Designing a nanobody against a bacterial endonuclease

The target, a bacterial endonuclease: MYFVYILRSRKDNNVYIGITSDIERRLKQHNSGKNLSTKYRTPFDLIYSEKTENRVDARNREKYFKSGVGREWIRDNMRP

The starting nanobody, numbered sequentially along its chain: QVQLVESGGGLVQAGGSLRLSCAASGYTVDYGDVGWFRQAPGKEREGVAAMESTNGITLYADSVKGRFTISRDKGKNTVYLQMDSLKPEDTATYYCAAEIDYPPGDDLYQWGQGTQVTVSS

This is the structural model for those sequences.
């Protein structure tokens, strides 16, 4: 079982999009300052998650959210 | 199986340059976050540079900003770290890292074996 998730940085108000099998563990990892790509943008809030049946489906949803259309959806539906 | 193989380390004089390479297999370098860490003797492993996959931006530790540049070549599935204006305090083992999303562990990264960079004064 996999999830696509979207975090929002309290520091810069921009998002971080990823996939994981365990959202709570992954959010803690990002907020611990051990993830290089997010270390300087902590703390993060989880603003969206979506369960998928498998890793491939989660990766496809991740690609959607990282696309221009997906970012417009985030901007229009997810607010601070 | 994700495998990361670093190369390009060595001995260089202060003010010199090196380019590190990280060849990846079993992982597409443009789908997830990738980066470089370093560890000097007696110190904790620290993040140096990253390519963040959500916004397509690069991030650097303050100590290397303006001197180091991370990049990637999608065709070669390779991540690079260009290191310019090297200082003795940059001496460390440098590790390539790729963010993994794979259970069962709590691991955030797949790591390479590391390549030594030694900067003499």
């Amino acid at each position: 079982m996999y999830f696509v998730y979207i975090l929002r940085s309290r520091k810069d108000n921009n998002v971080y999009i990823g996939i994981t099998s365990d959202i709570e563990r992954r959010l803690k990892q990002h907020n611990s300052g051990k993830n290089l790509s997010t270390k300087y943008r902590t703390p993060f809030d989880l603003i969206y998650s979506e369960k998928t049946e498998n890793r491939v489906d989660a990766r496809n949803r991740e690609k959607y959210f990282k696309s221009g259309v997906g970012r417009e959806w985030i901007r229009d539906n997810m607010r601070p | 199986q994700v495998q990361l193989v670093e190369s390009g380390g060595g001995l260089v004089q202060a003010g010199g340059s090196l380019r590190l390479s990280c060849a990846a297999s079993g992982y597409t370098v443009d789908y997830g976050d990738v980066g470089w860490f370093r560890q000097a003797p007696g110190k904790e492993r620290e993040g140096v540079a990253a390519m963040e996959s959500t916004n397509g931006i690069t991030l650097y530790a303050d100590s290397v900003k303006g001197r180091f540049t991370i990049s990637r070549d999608k065709g070669k599935n390779t991540v690079y770290l260009q290191m310019d204006s090297l200082k003795p305090e940059d001496t460390a083992t440098y590790y390539c890292a790729a963010e993994i999303d794979y259970p069962p562990g709590d691991d955030l990264y797949q790591w390479g074996q590391g390549t030594q960079v030694t900067v003499s004064s």

All structures and binding effects here are computed, not measured, and may be mistaken.

1. The binder's Gly35 grazes target Leu36, and its Glu52 rests against target Tyr16 and Ser37. Does affinity rise or fall with serine in place of Gly35 and threonine in place of Glu52? Neither: predicted affinity is about the same, so the starting design stays. Ser35 packs against target Leu36 while Thr52 only brushes target Ser37, changes that may offset each other.

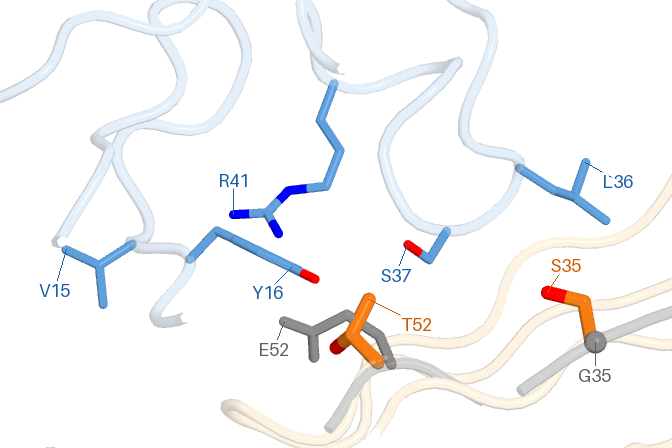
Serine replacing Gly35 and threonine replacing Glu52 near target Tyr16, Leu36 and Ser37, with old side chains gray, new ones orange and target residues blue. The close-ups each come from a single predicted structure, whose polar contacts are dashed; only those that persist from model to model count as bonds in the text.

2. The binder's Leu59 touches target Ser37; its Glu99 hydrogen-bonds to target Tyr16 and Asn35 and forms a salt bridge with Arg26. What happens with asparagine in place of Leu59 and tyrosine in place of Glu99? Predicted binding improves, and both are carried forward. Asn59 hydrogen-bonds to the target backbone at Leu36 and Ser37 and meets Tyr40. Tyr99 both packs and hydrogen-bonds with target Arg26 and Asn35. Either replacement could be responsible.

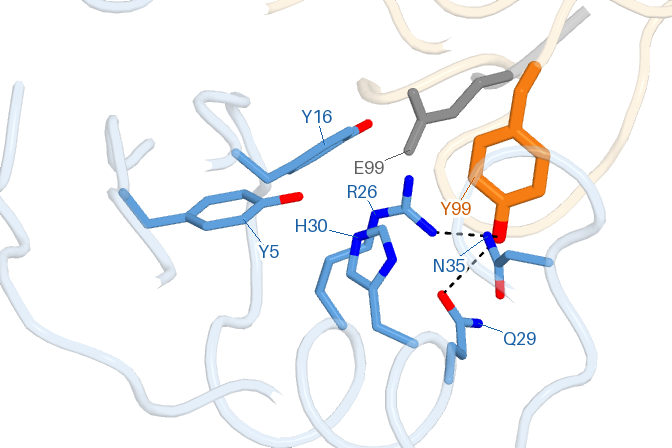
Tyrosine replacing Glu99, with target Tyr16, Arg26 and Asn35.

3. The binder's Thr54 lies against target Val15, Tyr16 and Ile17, hydrogen-bonding to the Ile17 backbone and, through its own backbone, to Arg71. True or false: alanine in place of Thr54 binds less tightly than the best design so far? True, by prediction, so threonine stays. Ala54 contacts only target Lys66, and the binder's neighboring Asn55 loses its hydrogen bonds too. Threonine's hydroxyl and methyl probably hold this loop against the target strand.

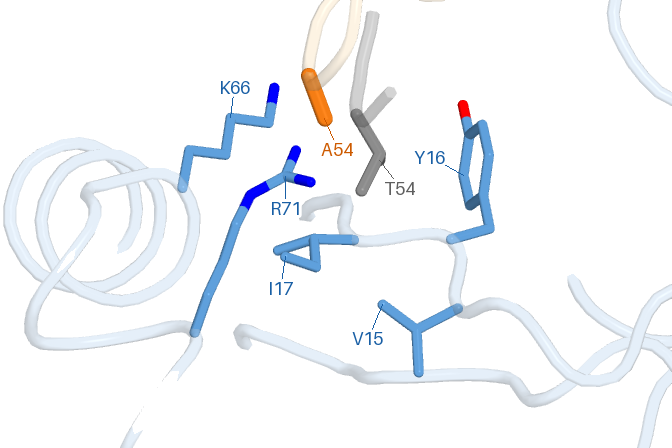
Alanine replacing Thr54, with target Val15, Tyr16, Ile17, Lys66 and Arg71.

4. The binder's Glu52 now touches target Tyr16 and Ser37 and pairs with Arg41. If we put aspartate in place of Glu52, do we lose affinity? Yes, predicted affinity falls, and glutamate remains. Asp52 keeps the salt bridge but leaves target Ser37, and binder Asn59 loses a hydrogen bond. Shorter reach is not a full explanation, since threonine was tolerated in step 1.

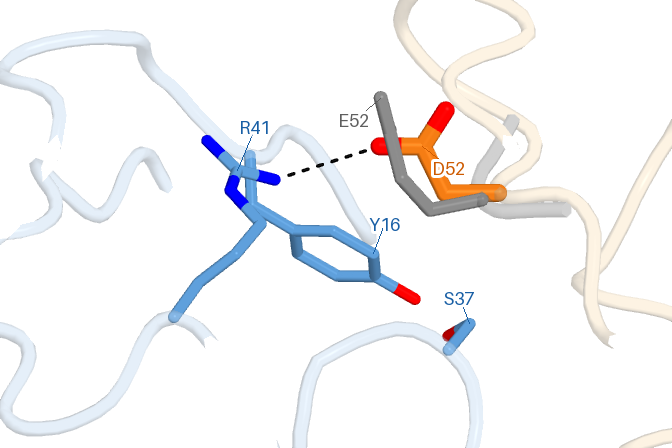
Aspartate replacing Glu52, with target Tyr16, Ser37 and Arg41.

5. The binder's Asp33 nestles against target Tyr16 and Ser37, hydrogen-bonding to both. Does threonine in place of Asp33 gain or lose affinity? It is predicted to lose a great deal and is discarded. The variant has no reliable modelled position on the target. A carboxylate can accept hydrogen bonds from both target hydroxyls, a job threonine probably cannot match.

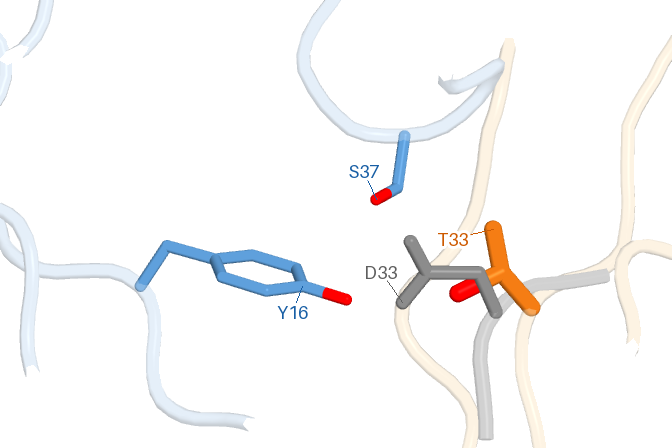
Threonine replacing Asp33, with target Tyr16 and Ser37.

6. The binder's Ala50 sits against target Leu36 and Ser37. What happens with tyrosine in place of Ala50? Predicted binding deteriorates sharply, so alanine stays. No convincing complex emerges, perhaps because a space that suits a methyl group cannot hold a ring.

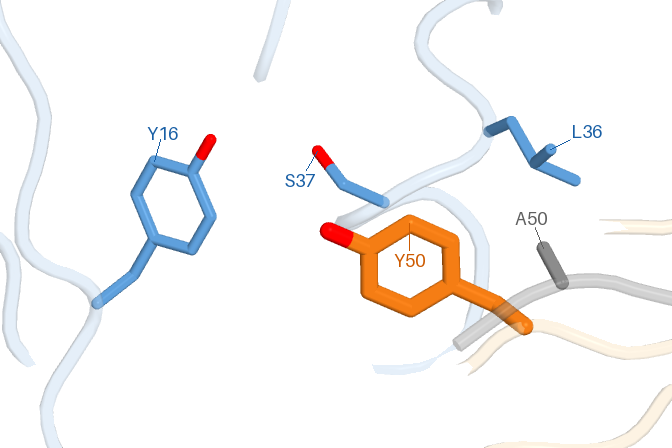
Tyrosine replacing Ala50, with target Tyr16, Leu36 and Ser37.

7. Consider again the binder's Asp33, bonded to target Tyr16 and Ser37. True or false: leucine in place of Asp33 weakens binding? True: the predicted loss is large, and leucine is dropped. The variant cannot be placed with confidence. Leucine resembles aspartate in shape but has no polar side-chain atoms, suggesting that shape alone is insufficient.

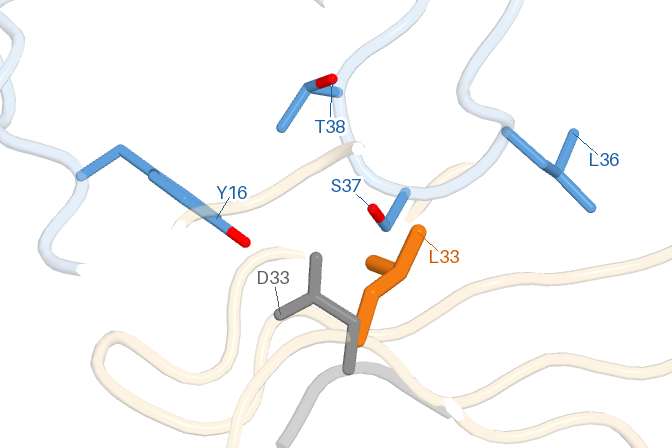
Leucine replacing Asp33, laid onto the earlier design's pose, with target Tyr16 and Ser37.

8. The binder's Thr54 holds the target strand from Val15 to Ile17, and its Tyr99 engages target Arg26 and Asn35. With histidine in place of Thr54 and threonine in place of Tyr99, do we lose affinity? Yes, predicted affinity falls steeply, and neither is kept. His54 meets only target Lys66, while Thr99 just grazes target Asn35. Both sites lose contacts, so both may contribute.

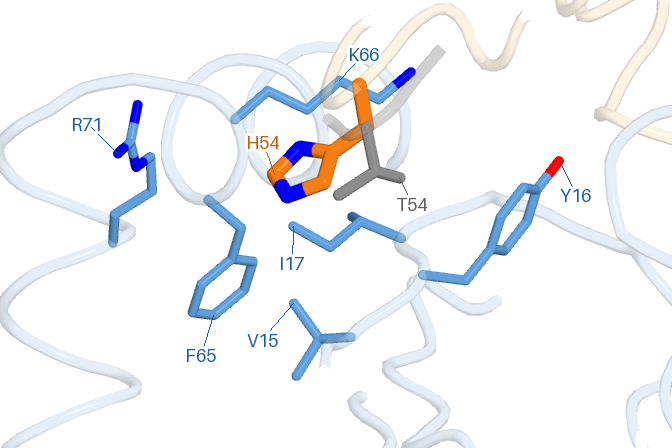
Histidine replacing Thr54, with target Val15, Tyr16, Ile17 and Lys66.

9. The binder's Asn55 hydrogen-bonds to target Arg71 and the Val15 backbone, while its Tyr99 lies against target Arg26 and Asn35. Does affinity rise or fall with serine in place of Asn55 and leucine in place of Tyr99? It is predicted to fall, and both are rejected. Ser55 merely brushes target Arg41, and Leu99 only skims target Tyr16, Arg26 and Asn35. The lost hydrogen bonds probably outweigh small gains elsewhere.

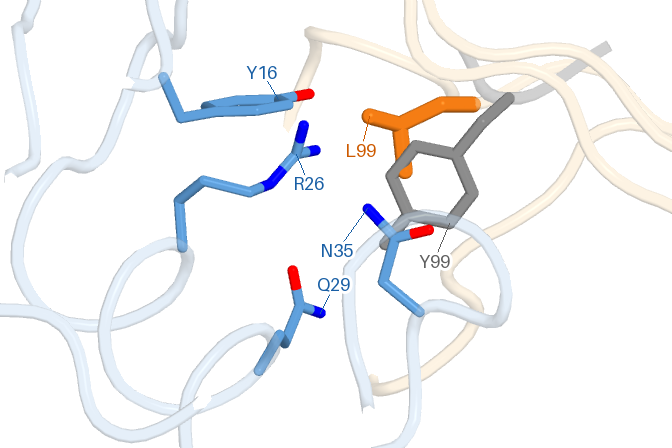
Leucine replacing Tyr99, with target Tyr16, Arg26 and Asn35.

10. The binder's Tyr99 both packs and hydrogen-bonds with target Arg26 and Asn35. What happens with histidine in place of Tyr99 alone? Modelled binding deteriorates, so tyrosine stays. His99 retains only a hydrogen bond to target Arg26. The smaller ring probably cannot cover the same surface.

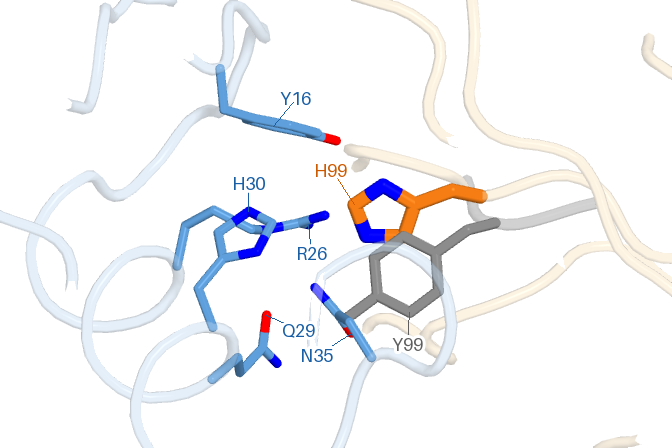
Histidine replacing Tyr99, with target Arg26 and Asn35.

11. The binder's Tyr31 leans on target Lys63, and its Thr54 on target Val15, Tyr16 and Ile17. True or false: asparagine in place of Tyr31 with glycine in place of Thr54 loosens binding? True in the prediction, and the pair is set aside. The binder shifts, leaving Asn31 faintly touching target Arg55 and Arg59, and Gly54 faintly touching target Lys66. Losing the strand contacts may matter, as with alanine, though this step cannot separate the replacements.

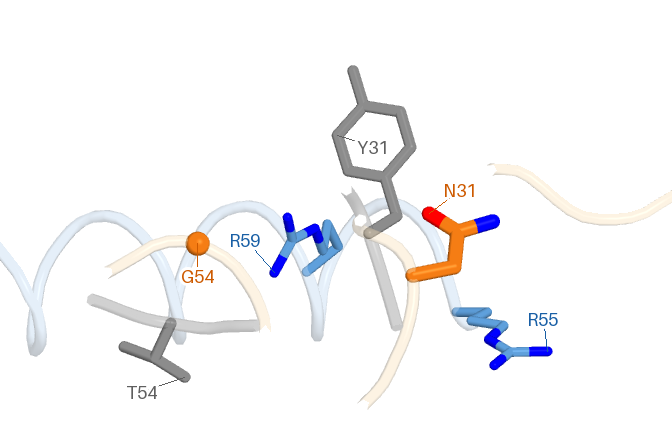
Glycine replacing Thr54 and asparagine replacing Tyr31, with the old binder laid onto the new pose and target Arg55 and Arg59 drawn.

12. The binder's Asp33 and Glu52 both touch target Tyr16 and Ser37, and Glu52 also pairs with target Arg41. With phenylalanine in place of Asp33 and asparagine in place of Glu52, do we lose affinity? Yes, heavily by prediction, so neither is adopted. No dependable binding arrangement is found. Removing Asp33 could be enough, judging from the earlier single replacements.

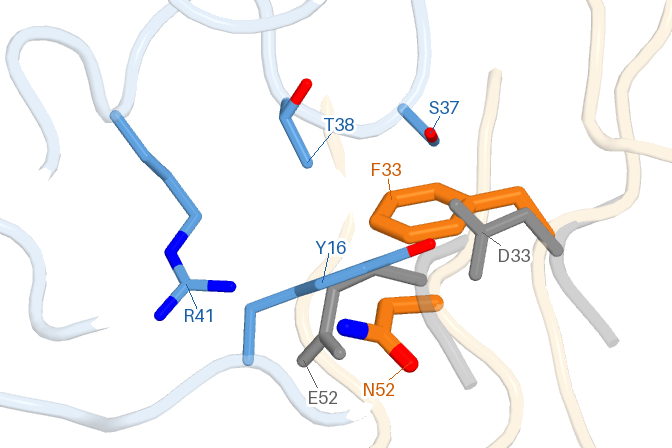
Phenylalanine replacing Asp33 and asparagine replacing Glu52, laid onto the earlier design's pose, with target Tyr16, Ser37 and Arg41.

13. The binder's Asp33 still links target Tyr16 and Ser37. Does isoleucine in place of Asp33 gain or lose affinity? The computed loss is large, and aspartate remains. The variant's placement is again uncertain. Every replacement tried here removes the carboxylate, which appears to be what these two target hydroxyls need.

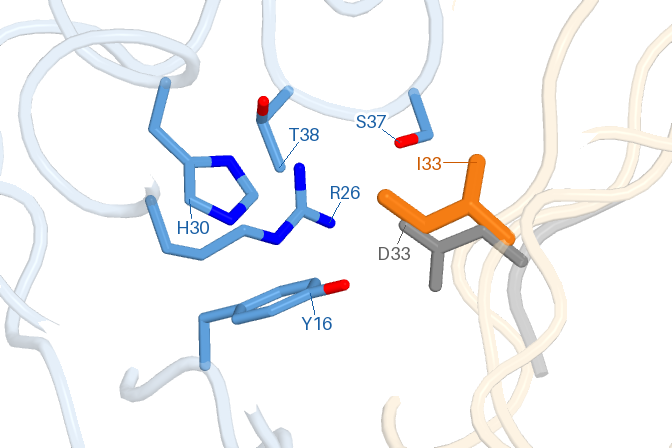
Isoleucine replacing Asp33, laid onto the earlier design's pose, with target Tyr16 and Ser37.

14. The binder's Gly32 has no lasting contact with the target. What happens with aspartate in place of Gly32? Predicted binding improves, making this the best design so far. Asp32 forms a salt bridge with target Arg59, on a positively charged helix. That pairing probably helps, although other contacts rearrange too: binder Asp101 gains hydrogen bonds to target Thr20 and Ser21, and binder Tyr99 loses one to target Arg26.

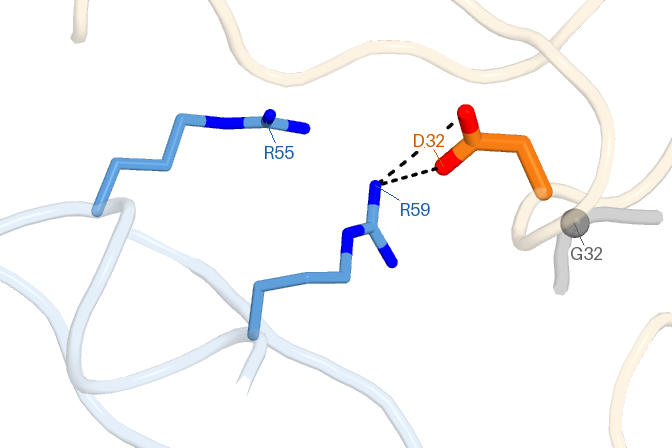
Aspartate replacing Gly32, with target Arg55 and Arg59.

15. The binder's Ile57 rests on target Arg41. True or false: valine in place of Ile57 binds less tightly? False; predicted binding is roughly equal, and isoleucine is retained. Val57 makes no persistent contact, and binder Glu52 loses its salt bridge to target Arg41. Contacts with this arginine seem to contribute little.

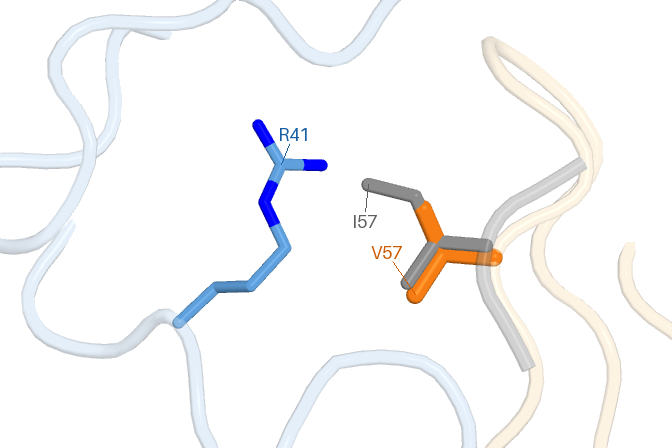
Valine replacing Ile57, with target Arg41.

16. The binder's Asp101 hydrogen-bonds to target Thr20 and Ser21, pairs with Arg25, and bonds to Tyr2 through its own backbone. With methionine in place of Asp101, do we lose affinity? Yes, computed affinity drops, so aspartate stays. Met101 packs against target Tyr2, Ile19, Thr20 and Arg55, but this nonpolar contact apparently cannot repay the lost hydrogen bonds and salt bridge.

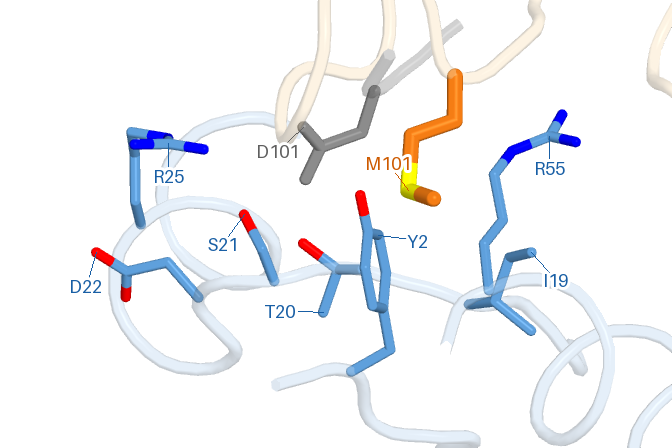
Methionine replacing Asp101, with target Tyr2, Ile19, Thr20, Ser21, Arg25 and Arg55.

17. The binder's Gly105 hydrogen-bonds through its backbone to target Ser21 and Arg25. Does serine in place of Gly105 gain or lose affinity? It is predicted to gain, and is carried forward. Ser105 keeps only the bond to target Arg25, while binder Pro104 settles against target Ser21 and binder Leu108 against target Gln29. With other contacts also lost, there is no clear explanation; serine may steady the CDR3 loop, being less flexible than glycine.

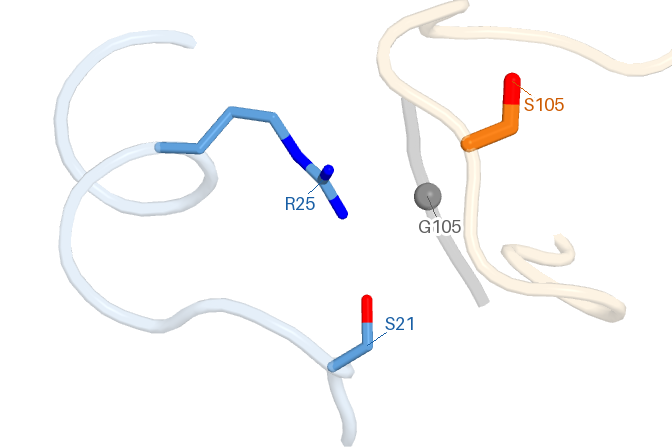
Serine replacing Gly105, with target Ser21 and Arg25.

18. The binder's Tyr27 hydrogen-bonds to target Arg55 and Arg59, and its Thr54 holds target Tyr16, Ile17 and Arg71. What happens with proline in place of Tyr27 and leucine in place of Thr54? Predicted binding deteriorates greatly, and both are discarded. Pro27 has no stable contact, and Leu54 touches only target Lys66. Binder Tyr31 also loses its contacts, and binder Asp32 ends up near the like-charged target Glu62. Disruption of either loop could contribute.

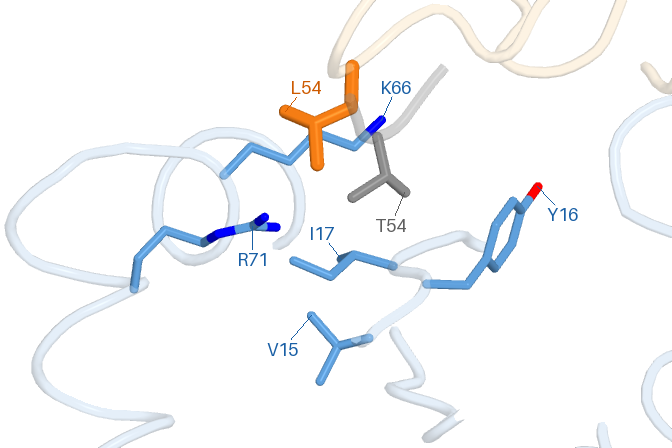
Leucine replacing Thr54, with target Tyr16, Ile17, Lys66 and Arg71.

19. The binder's Tyr99 now hydrogen-bonds to target Thr20 and lies on Arg26, while its Leu108 packs against target Gln29 and Lys34. True or false: glutamate in place of Tyr99 with asparagine in place of Leu108 weakens binding? True, and the predicted loss is large, so neither is kept. Glu99 turns to target Asn35 and Ser37 without regaining its original salt bridge, and Asn108 hydrogen-bonds to target Asn35. These bonds probably cannot make up for the lost packing, though each replacement's share is unknown.

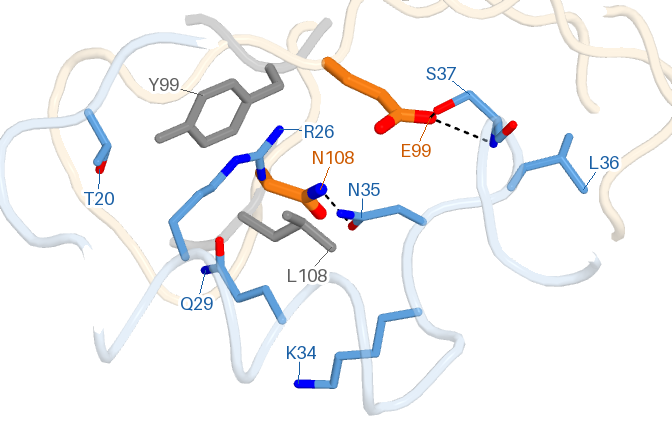
Glutamate replacing Tyr99 and asparagine replacing Leu108, with target Thr20, Arg26, Gln29, Lys34, Asn35 and Ser37.

The best design overall comes from step 17 and carries Asp32, Asn59, Tyr99 and Ser105. Its interface is modelled with confidence, and it is predicted to bind far better than the starting nanobody.

Its sequence: QVQLVESGGGLVQAGGSLRLSCAASGYTVDYDDVGWFRQAPGKEREGVAAMESTNGITNYADSVKGRFTISRDKGKNTVYLQMDSLKPEDTATYYCAAYIDYPPSDDLYQWGQGTQVTVSS

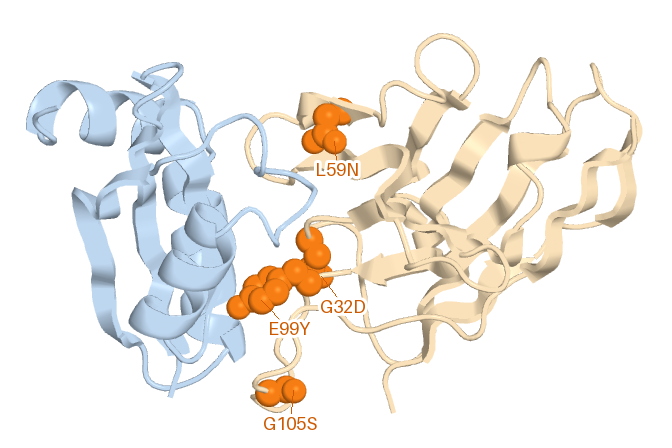
The whole final complex, with the target pale blue, the binder pale orange and side chains that differ from the start as orange spheres.

What does this target want from a binder? The predictions favor well-placed polar side chains. Above all, they favor binder Asp33 against target Tyr16 and Ser37, with a small Ala50 nearby, and binder Thr54 hydrogen-bonded to the target strand at Ile17. Acidic residues suit the target's arginines: binder Asp32 for Arg55 and Arg59, and binder Asp101 for Arg25 and the hydroxyls of Thr20 and Ser21. The models also prefer binder Tyr99 over target Arg26, and serine to glycine at binder position 105. Binder Asn59 fits the target backbone at Leu36 and Ser37, though its benefit was never isolated.

The predictions argue against trading binder Asp33 or Asp101 for hydrophobic side chains, crowding position 50, replacing Thr54, shortening Glu52 to aspartate or shrinking Tyr99. Binder position 57, beside target Arg41, appears more forgiving.